# Reading the interface of a minibinder against lysyl-tRNA synthetase

The starting design is a 93-residue minibinder that rests its second and third helices against lysyl-tRNA synthetase from Chryseobacterium, whose sequence here may be a single domain. All structures and outcomes below are computed predictions, and none comes from an experiment.

Target sequence: MPSSVVNSFIYFPETEILRIIYQSGAVYDYLKVPSYISDRFRAAKSKGKFLNSVIKPRFKYIKVS

Starting design: DEDEDEDEDELNDEENQYKAMTYYFDALDILVAKGASEKRARRLDRRQARAIGRSPKRARRAGRRVNRQVKRAAKRGASESEILALIEAGIPQ

A model of the two together, with the target as the first chain:
């Protein structure tokens, strides 16, 4: 499964959106993500594992691109 | 009604860590819903993260207990200050 690797991310604290940009160029916005969860994501050793274990099960998302 | 769950001694450190995180996030979500600032919630999360780092198993057990206490208190209409006190008391040293 190539190219599901997180390239970068941006957190928008005013709207509580966590934007994930994959190396494939796909962009997903996770909605209503509290700052303390975003902080833990930023500090996670494996962004992919945290995304799959914590973010995806808890938050709705939209595909931006 | 189950106040104390049987210890899951077979869980490894990583499994305990993620379960502890989930319990603590649930409690923090309730605290914020009761009016606590994001800054306060972040401060508590940092304390909880350190507790998880010291002993994932102890943190999972404490987290489960805190989660139950906070959810019950919230159903009773407990204030932000009561929820905060429960969370603080439940963070292992």
């Amino acid at each position: 499964m190539p190219s599901s690797v997180v390239n970068s991310f941006i957190y928008f604290p005013e709207t509580e959106i966590l934007r994930i940009i994959y190396q494939s160029g796909a962009v997903y916005d996770y909605l209503k993500v509290p700052s303390y969860i975003s902080d833990r994501f930023r500090a996670a050793k494996s962004k992919g594992k945290f995304l799959n274990s914590v973010i995806k099960p808890r938050f709705k998302y939209i595909k931006v691109s | 009604d189950e106040d104390e769950d049987e210890d899951e001694d077979e869980l490894n450190d990583e499994e305990n860590q993620y379960k502890a995180m989930t319990y603590y996030f649930d409690a923090l979500d309730i605290l914020v819903a009761k009016g606590a600032s994001e800054k306060r919630a972040r401060r508590l999360d940092r304390r909880q993260a350190r507790a998880i780092g010291r002993s994932p198993k102890r943190a999972r057990r404490a987290g489960r207990r805190v989660n139950r206490q906070v959810k019950r208190a919230a159903k009773r209409g407990a204030s932000e200050s009561e929820i905060l006190a429960l969370i603080e008391a439940g963070i292992p040293q």

The binder's second helix lays Tyr18, Met21 and Phe25 across a patch that includes target Ile37, Phe50 and Val54, with acidic side chains reaching target Lys49 and Arg58. Its third helix meets target Ser35, Asp39 and Arg40, and both helices touch target Tyr36. Each variant makes one replacement in the current lead, the best binder design so far.

## 1. Arginine in place of Tyr18

Binder Tyr18, on the second helix, lies against target Lys49, Ser53 and Val54. With arginine there, the design is much less likely to bind, by the model. No reliable pose emerges, but a flexible, charged chain is plausibly a poor substitute for tyrosine's broad ring.

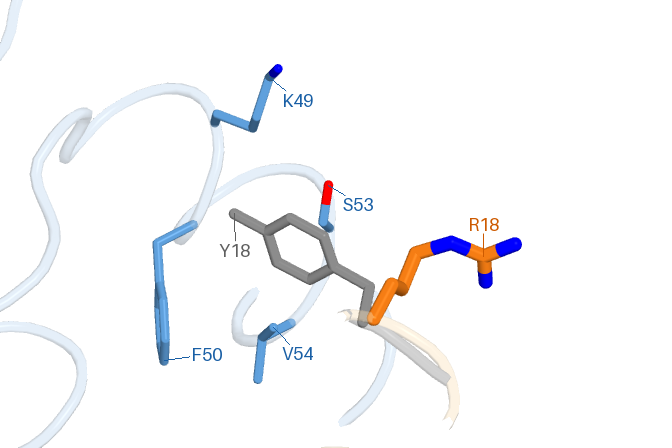
Arginine in place of Tyr18, overlaid on the earlier pose near target Lys49, Ser53 and Val54, with the old side chain gray, the new orange and target residues blue. The close-ups each come from a single predicted structure, whose polar contacts are dashed; only those that persist from model to model count as bonds in the text.

## 2. Glutamate in place of Asp26

Asp26, on the binder's second helix, forms a salt bridge with target Arg58. The model rates the glutamate variant less likely to bind and cannot place it confidently. Since the charge is unchanged, the extra length may be the difficulty.

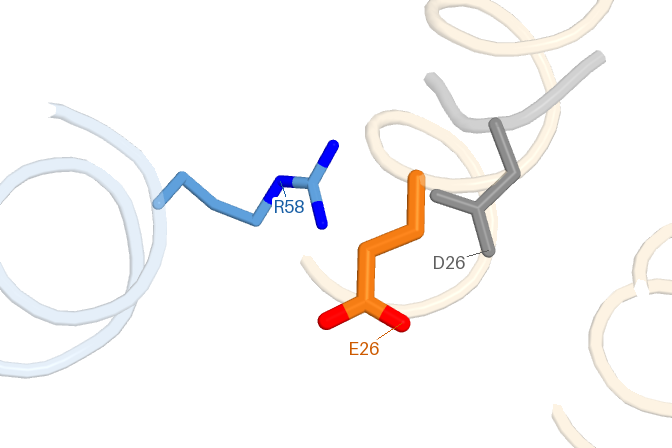
Glutamate in place of Asp26, beside target Arg58.

## 3. Phenylalanine in place of Asp29

One turn along, binder Asp29 hydrogen-bonds to target Tyr36 and pairs with target Arg58. This replacement makes binding less likely in the prediction. The pose is uncertain, though phenylalanine can supply neither polar interaction, which may account for the decline.

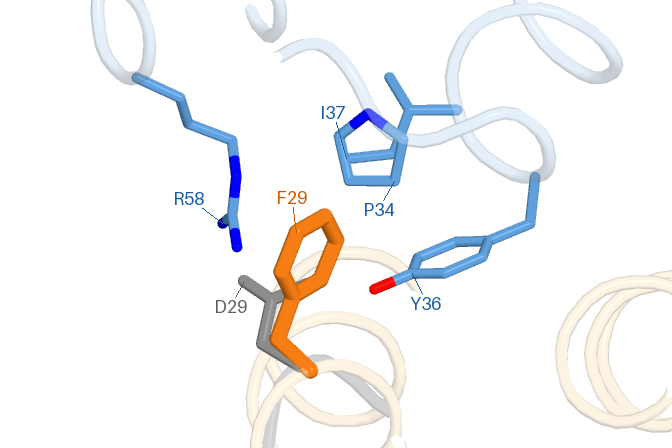
Phenylalanine in place of Asp29, overlaid on the earlier pose near target Tyr36 and Arg58.

## 4. Glutamine in place of Glu38

Glu38, on the binder's third helix, hydrogen-bonds to target Ser35 and sits near the like charge of target Glu16. By the model, the variant is much more likely to bind, and it becomes the current lead.

Gln38 bonds to both the side chain and backbone of target Ser35. Binder Val32 now meets target Tyr36, while binder Arg42 loses its hydrogen bond to target Ser35. The likely benefit is relief from charge repulsion, since glutamine is similar in shape but neutral.

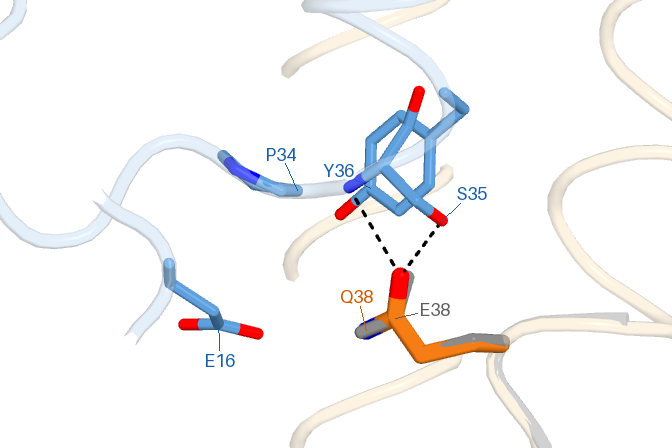
Glutamine in place of Glu38, with target Glu16, Ser35 and Tyr36.

## 5. Glutamate in place of Arg42

Binder Arg42, on the third helix, leans on target Ser35 and Tyr36 and forms a salt bridge with target Asp39. Reversing its charge leaves the design much less likely to bind, by the model.

Glu42 touches target Tyr36 and hydrogen-bonds to target Ser35, but the binder loses the Val32 contact and Gln38's bond to the target backbone. Placing an acid near target Asp39 probably creates repulsion.

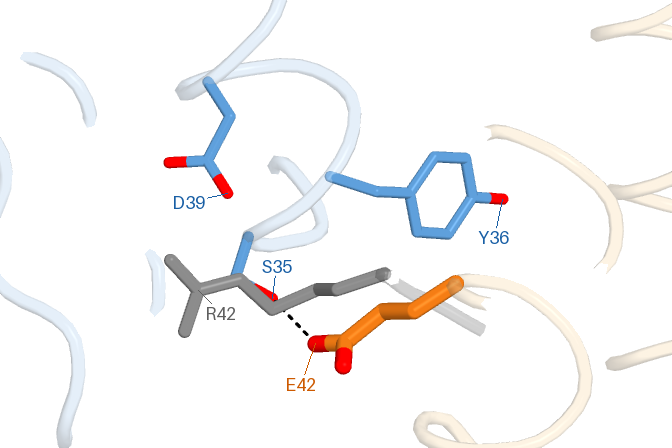
Glutamate in place of Arg42, with target Ser35, Tyr36 and Asp39.

## 6. Valine in place of Gln38

In the current lead, Gln38 hydrogen-bonds to the side chain and backbone of target Ser35. The model finds the valine variant about as likely to bind, so glutamine stays. Valine only grazes target Ser35 and Tyr36, suggesting that the earlier gain comes mainly from removing the negative charge.

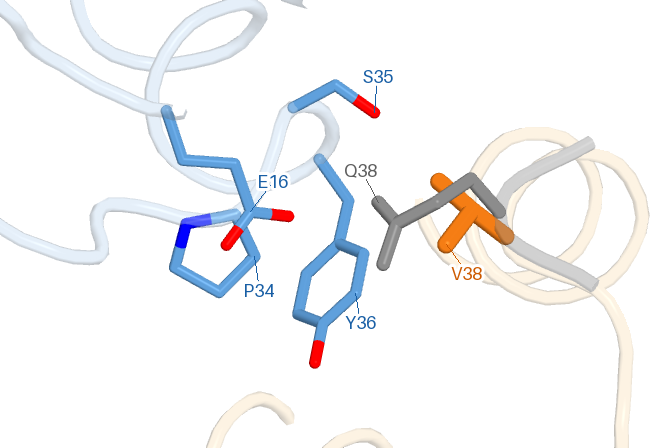
Valine in place of Gln38, with target Glu16, Ser35 and Tyr36.

## 7. Phenylalanine in place of Tyr18

Binder Tyr18 now contacts target Lys49, Phe50, Ser53 and Val54. Without its hydroxyl, the design is predicted to be much less likely to bind. Phenylalanine keeps these contacts except target Val54. The hydroxyl may complete the fit, but the contacts do not fully explain so large a drop.

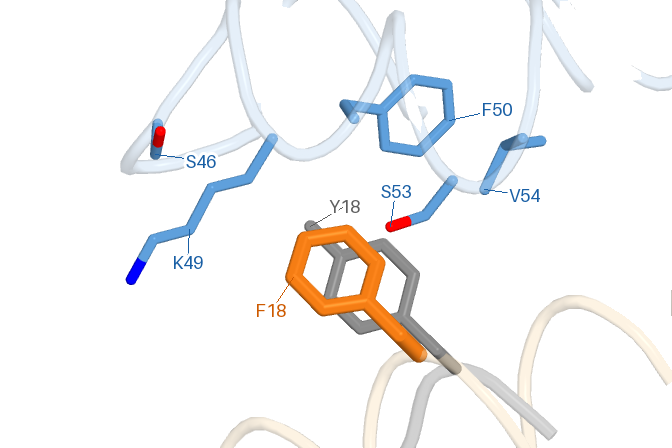
Phenylalanine in place of Tyr18, with target Lys49, Phe50, Ser53 and Val54.

## 8. Tryptophan in place of Phe25

From the second helix, binder Phe25 nestles among target Tyr36, Ile37, Arg40, Phe50 and Val54. Tryptophan makes binding much less likely, according to the model. There is no dependable pose to inspect, but the larger ring may not fit so enclosed a site.

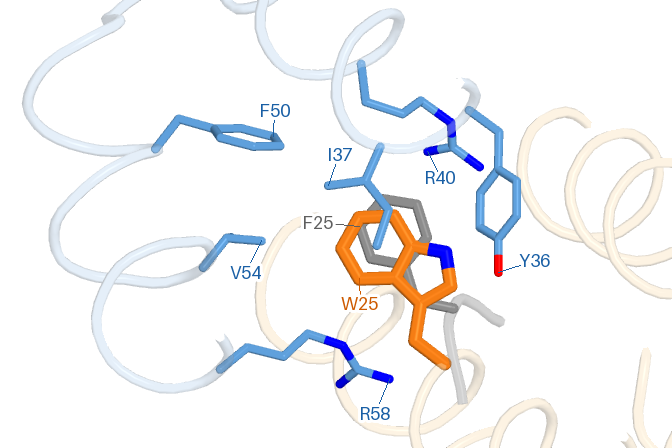
Tryptophan in place of Phe25, among target Tyr36, Ile37, Arg40, Phe50 and Val54.

## 9. Asparagine in place of Thr22

Thr22, on the binder's second helix, just brushes target Arg58. This variant is more likely to bind, by the model, and takes over as the current lead.

Asn22 hydrogen-bonds to target Arg58 and the backbone of target Ser53, and binder Gln38 gains contact with target Tyr36. An amide can both donate and accept hydrogen bonds, which probably suits it to bridging these partners.

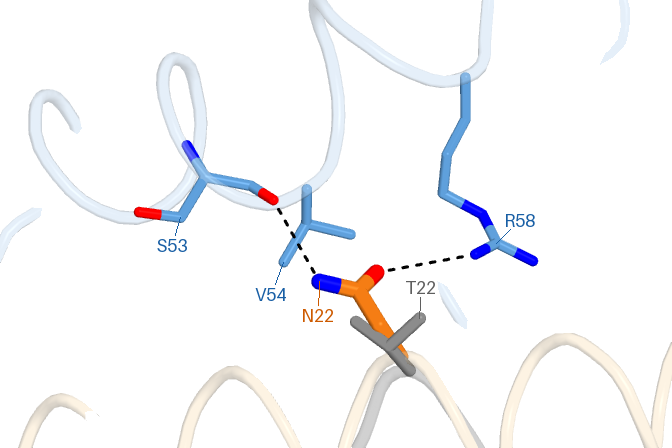
Asparagine in place of Thr22, with target Ser53, Val54 and Arg58.

## 10. Glycine in place of Met21

The neighboring binder residue, Met21, rests on target Arg40 and Phe50. The model judges the glycine variant much less likely to bind.

Glycine makes no lasting target contact. Binder Asn22 also loses its bond to target Arg58, and binder Gln38 its contact with target Tyr36. Lost nonpolar packing and a more flexible helix could both contribute.

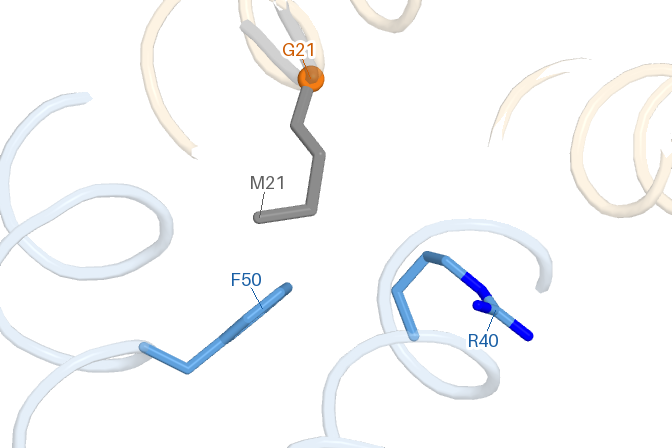
Glycine in place of Met21, with target Arg40 and Phe50.

## 11. Isoleucine in place of Leu28

Binder Leu28, on the second helix, sits against target Tyr36. Its isomer yields a design less likely to bind, by the model.

Isoleucine scarcely reaches that ring, binder Asp29 loses its hydrogen bond to it, and binder Phe25 parts from target Arg40 and Phe50. Branching closer to the backbone seems to spoil the local fit.

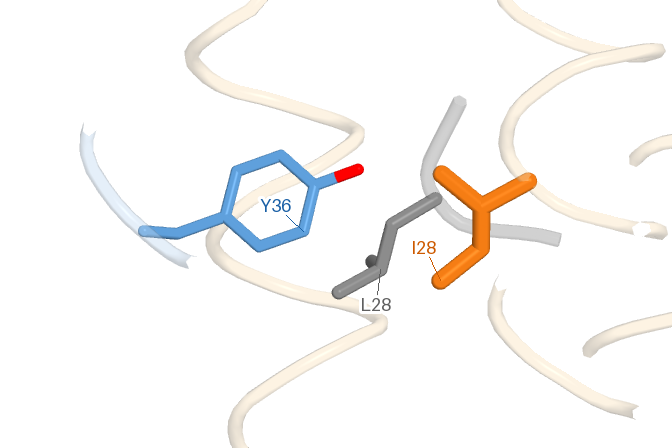
Isoleucine in place of Leu28, beside target Tyr36.

## 12. Alanine in place of Arg42

Binder Arg42 still touches target Ser35 and Tyr36 and pairs with target Asp39. With alanine, binding is predicted to be about equally likely, and the current lead keeps arginine.

Ala42 retains contact with target Tyr36, although binder Asp29 loses its bond to that residue. Binder Phe25 gives up target Arg40 and Phe50 while its backbone bonds to target Arg58. The salt bridge appears dispensable, which supports repulsion as the explanation for glutamate's effect here.

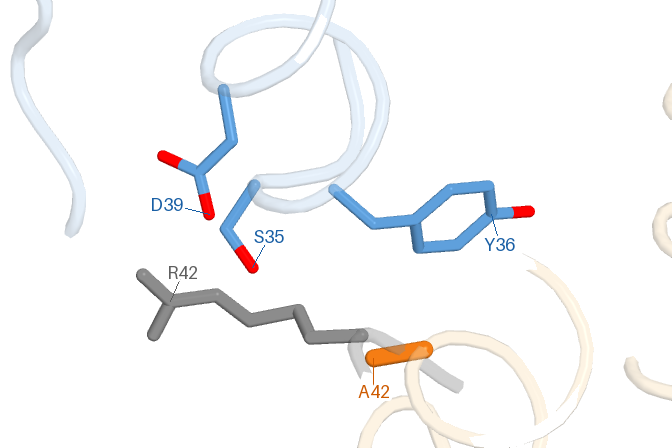
Alanine in place of Arg42, with target Ser35, Tyr36 and Asp39.

## 13. Arginine in place of Glu14

Glu14, on the binder's second helix, lies against target Lys49, though without the starting design's salt bridge. By the model, arginine makes the design much less likely to bind.

Arg14 finds no stable partner, and binder Asn22, Gln38 and Arg42 lose contacts with target Arg58, Tyr36 and Ser35, respectively. Repulsion from the lysine may unsettle the wider interface.

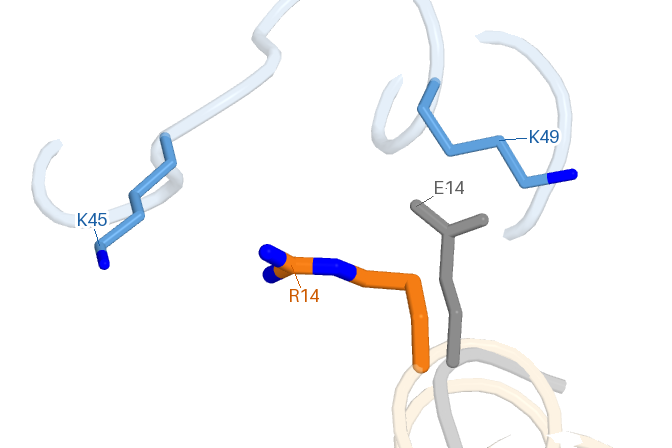
Arginine in place of Glu14, with target Lys45 and Lys49.

## 14. Lysine in place of Ala49

Binder Ala49, on the third helix, touches target Arg40. The lysine variant comes out of the model much less likely to bind.

It still touches that arginine, and the backbone of binder Phe25 gains a bond to target Arg58, but binder Phe25, Gln38 and Arg42 each lose some packing. Added bulk and positive charge beside target Arg40 are both plausible causes.

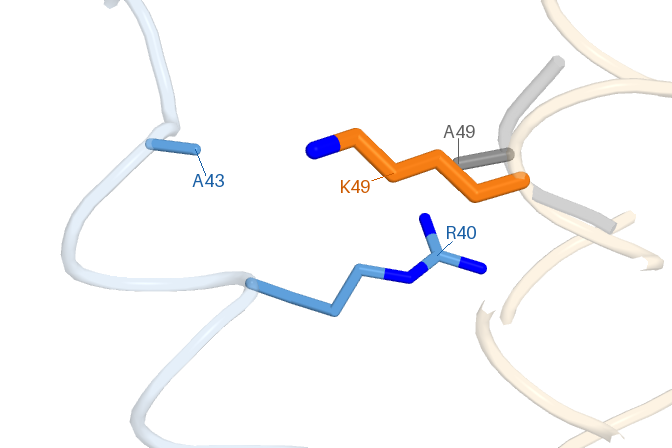
Lysine in place of Ala49, with target Arg40 and Ala43.

## 15. Glutamate in place of Asn22

Binder Asn22 links the backbone of target Ser53 with target Arg58. Binding becomes much less likely with glutamate, by the model.

Glu22 forms a salt bridge with target Arg58 but drops the bond to target Ser53. At target Tyr36, binder Asp29 gains a backbone hydrogen bond and binder Gln38 loses contact. Glutamate lacks asparagine's hydrogen-bond donor, and the new charge pair apparently cannot compensate.

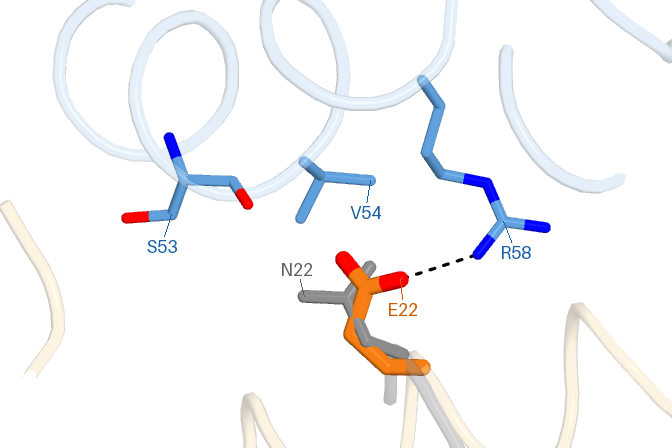
Glutamate in place of Asn22, with target Ser53, Val54 and Arg58.

## 16. Asparagine in place of Asp45

Asp45, on the binder's third helix, rests against target Arg40 and forms a salt bridge with it. The model finds this variant more likely to bind, making it the current lead.

Asn45 hydrogen-bonds to target Arg40 and lies against both it and target Tyr36, while binder Gln38 loses its contact with that ring. A neutral amide may be easier to bury here than a charged group.

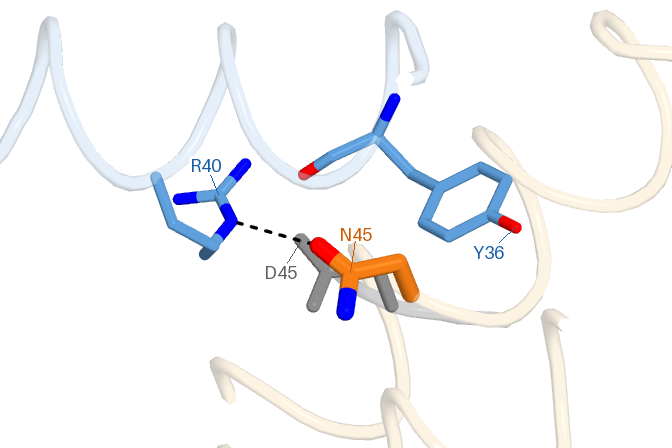
Asparagine in place of Asp45, with target Tyr36 and Arg40.

## What this target wants from a binder

The best design carries glutamine in place of Glu38, asparagine in place of Thr22 and asparagine in place of Asp45. By the model, it is much more likely to bind than the starting design, and its interface is confidently predicted.

Final design: DEDEDEDEDELNDEENQYKAMNYYFDALDILVAKGASQKRARRLNRRQARAIGRSPKRARRAGRRVNRQVKRAAKRGASESEILALIEAGIPQ

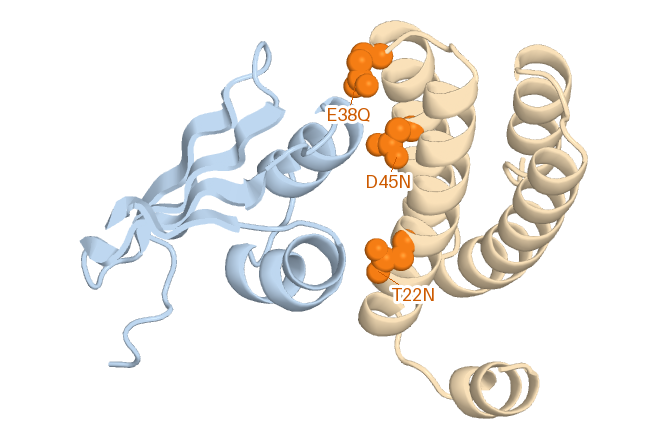
The final complex, with the target pale blue, the binder pale orange and side chains that differ from the start as orange spheres.

The predictions favor a closely fitted core on the binder's second helix: tyrosine at 18, methionine at 21, phenylalanine at 25 and leucine at 28, together covering target Tyr36, Ile37, Phe50 and Val54. Even conservative replacements at 18, 25 and 28 make predicted binding less likely.

Around that core, they favor binder Glu14 beside target Lys49, short acids at binder positions 26 and 29 for target Arg58, and binder Asn22 bridging target Ser53 and Arg58. On the binder's third helix, they prefer a neutral residue at 38, an amide at 45 and small alanine at 49, while 42 accepts arginine or alanine.

The predictions argue against acids near target Glu16 or Asp39, and against positive charges near target Arg40 or Lys49. They also give no automatic reward for a salt bridge: at binder positions 22 and 45, they favor a neutral, hydrogen-bonding amide over an acid.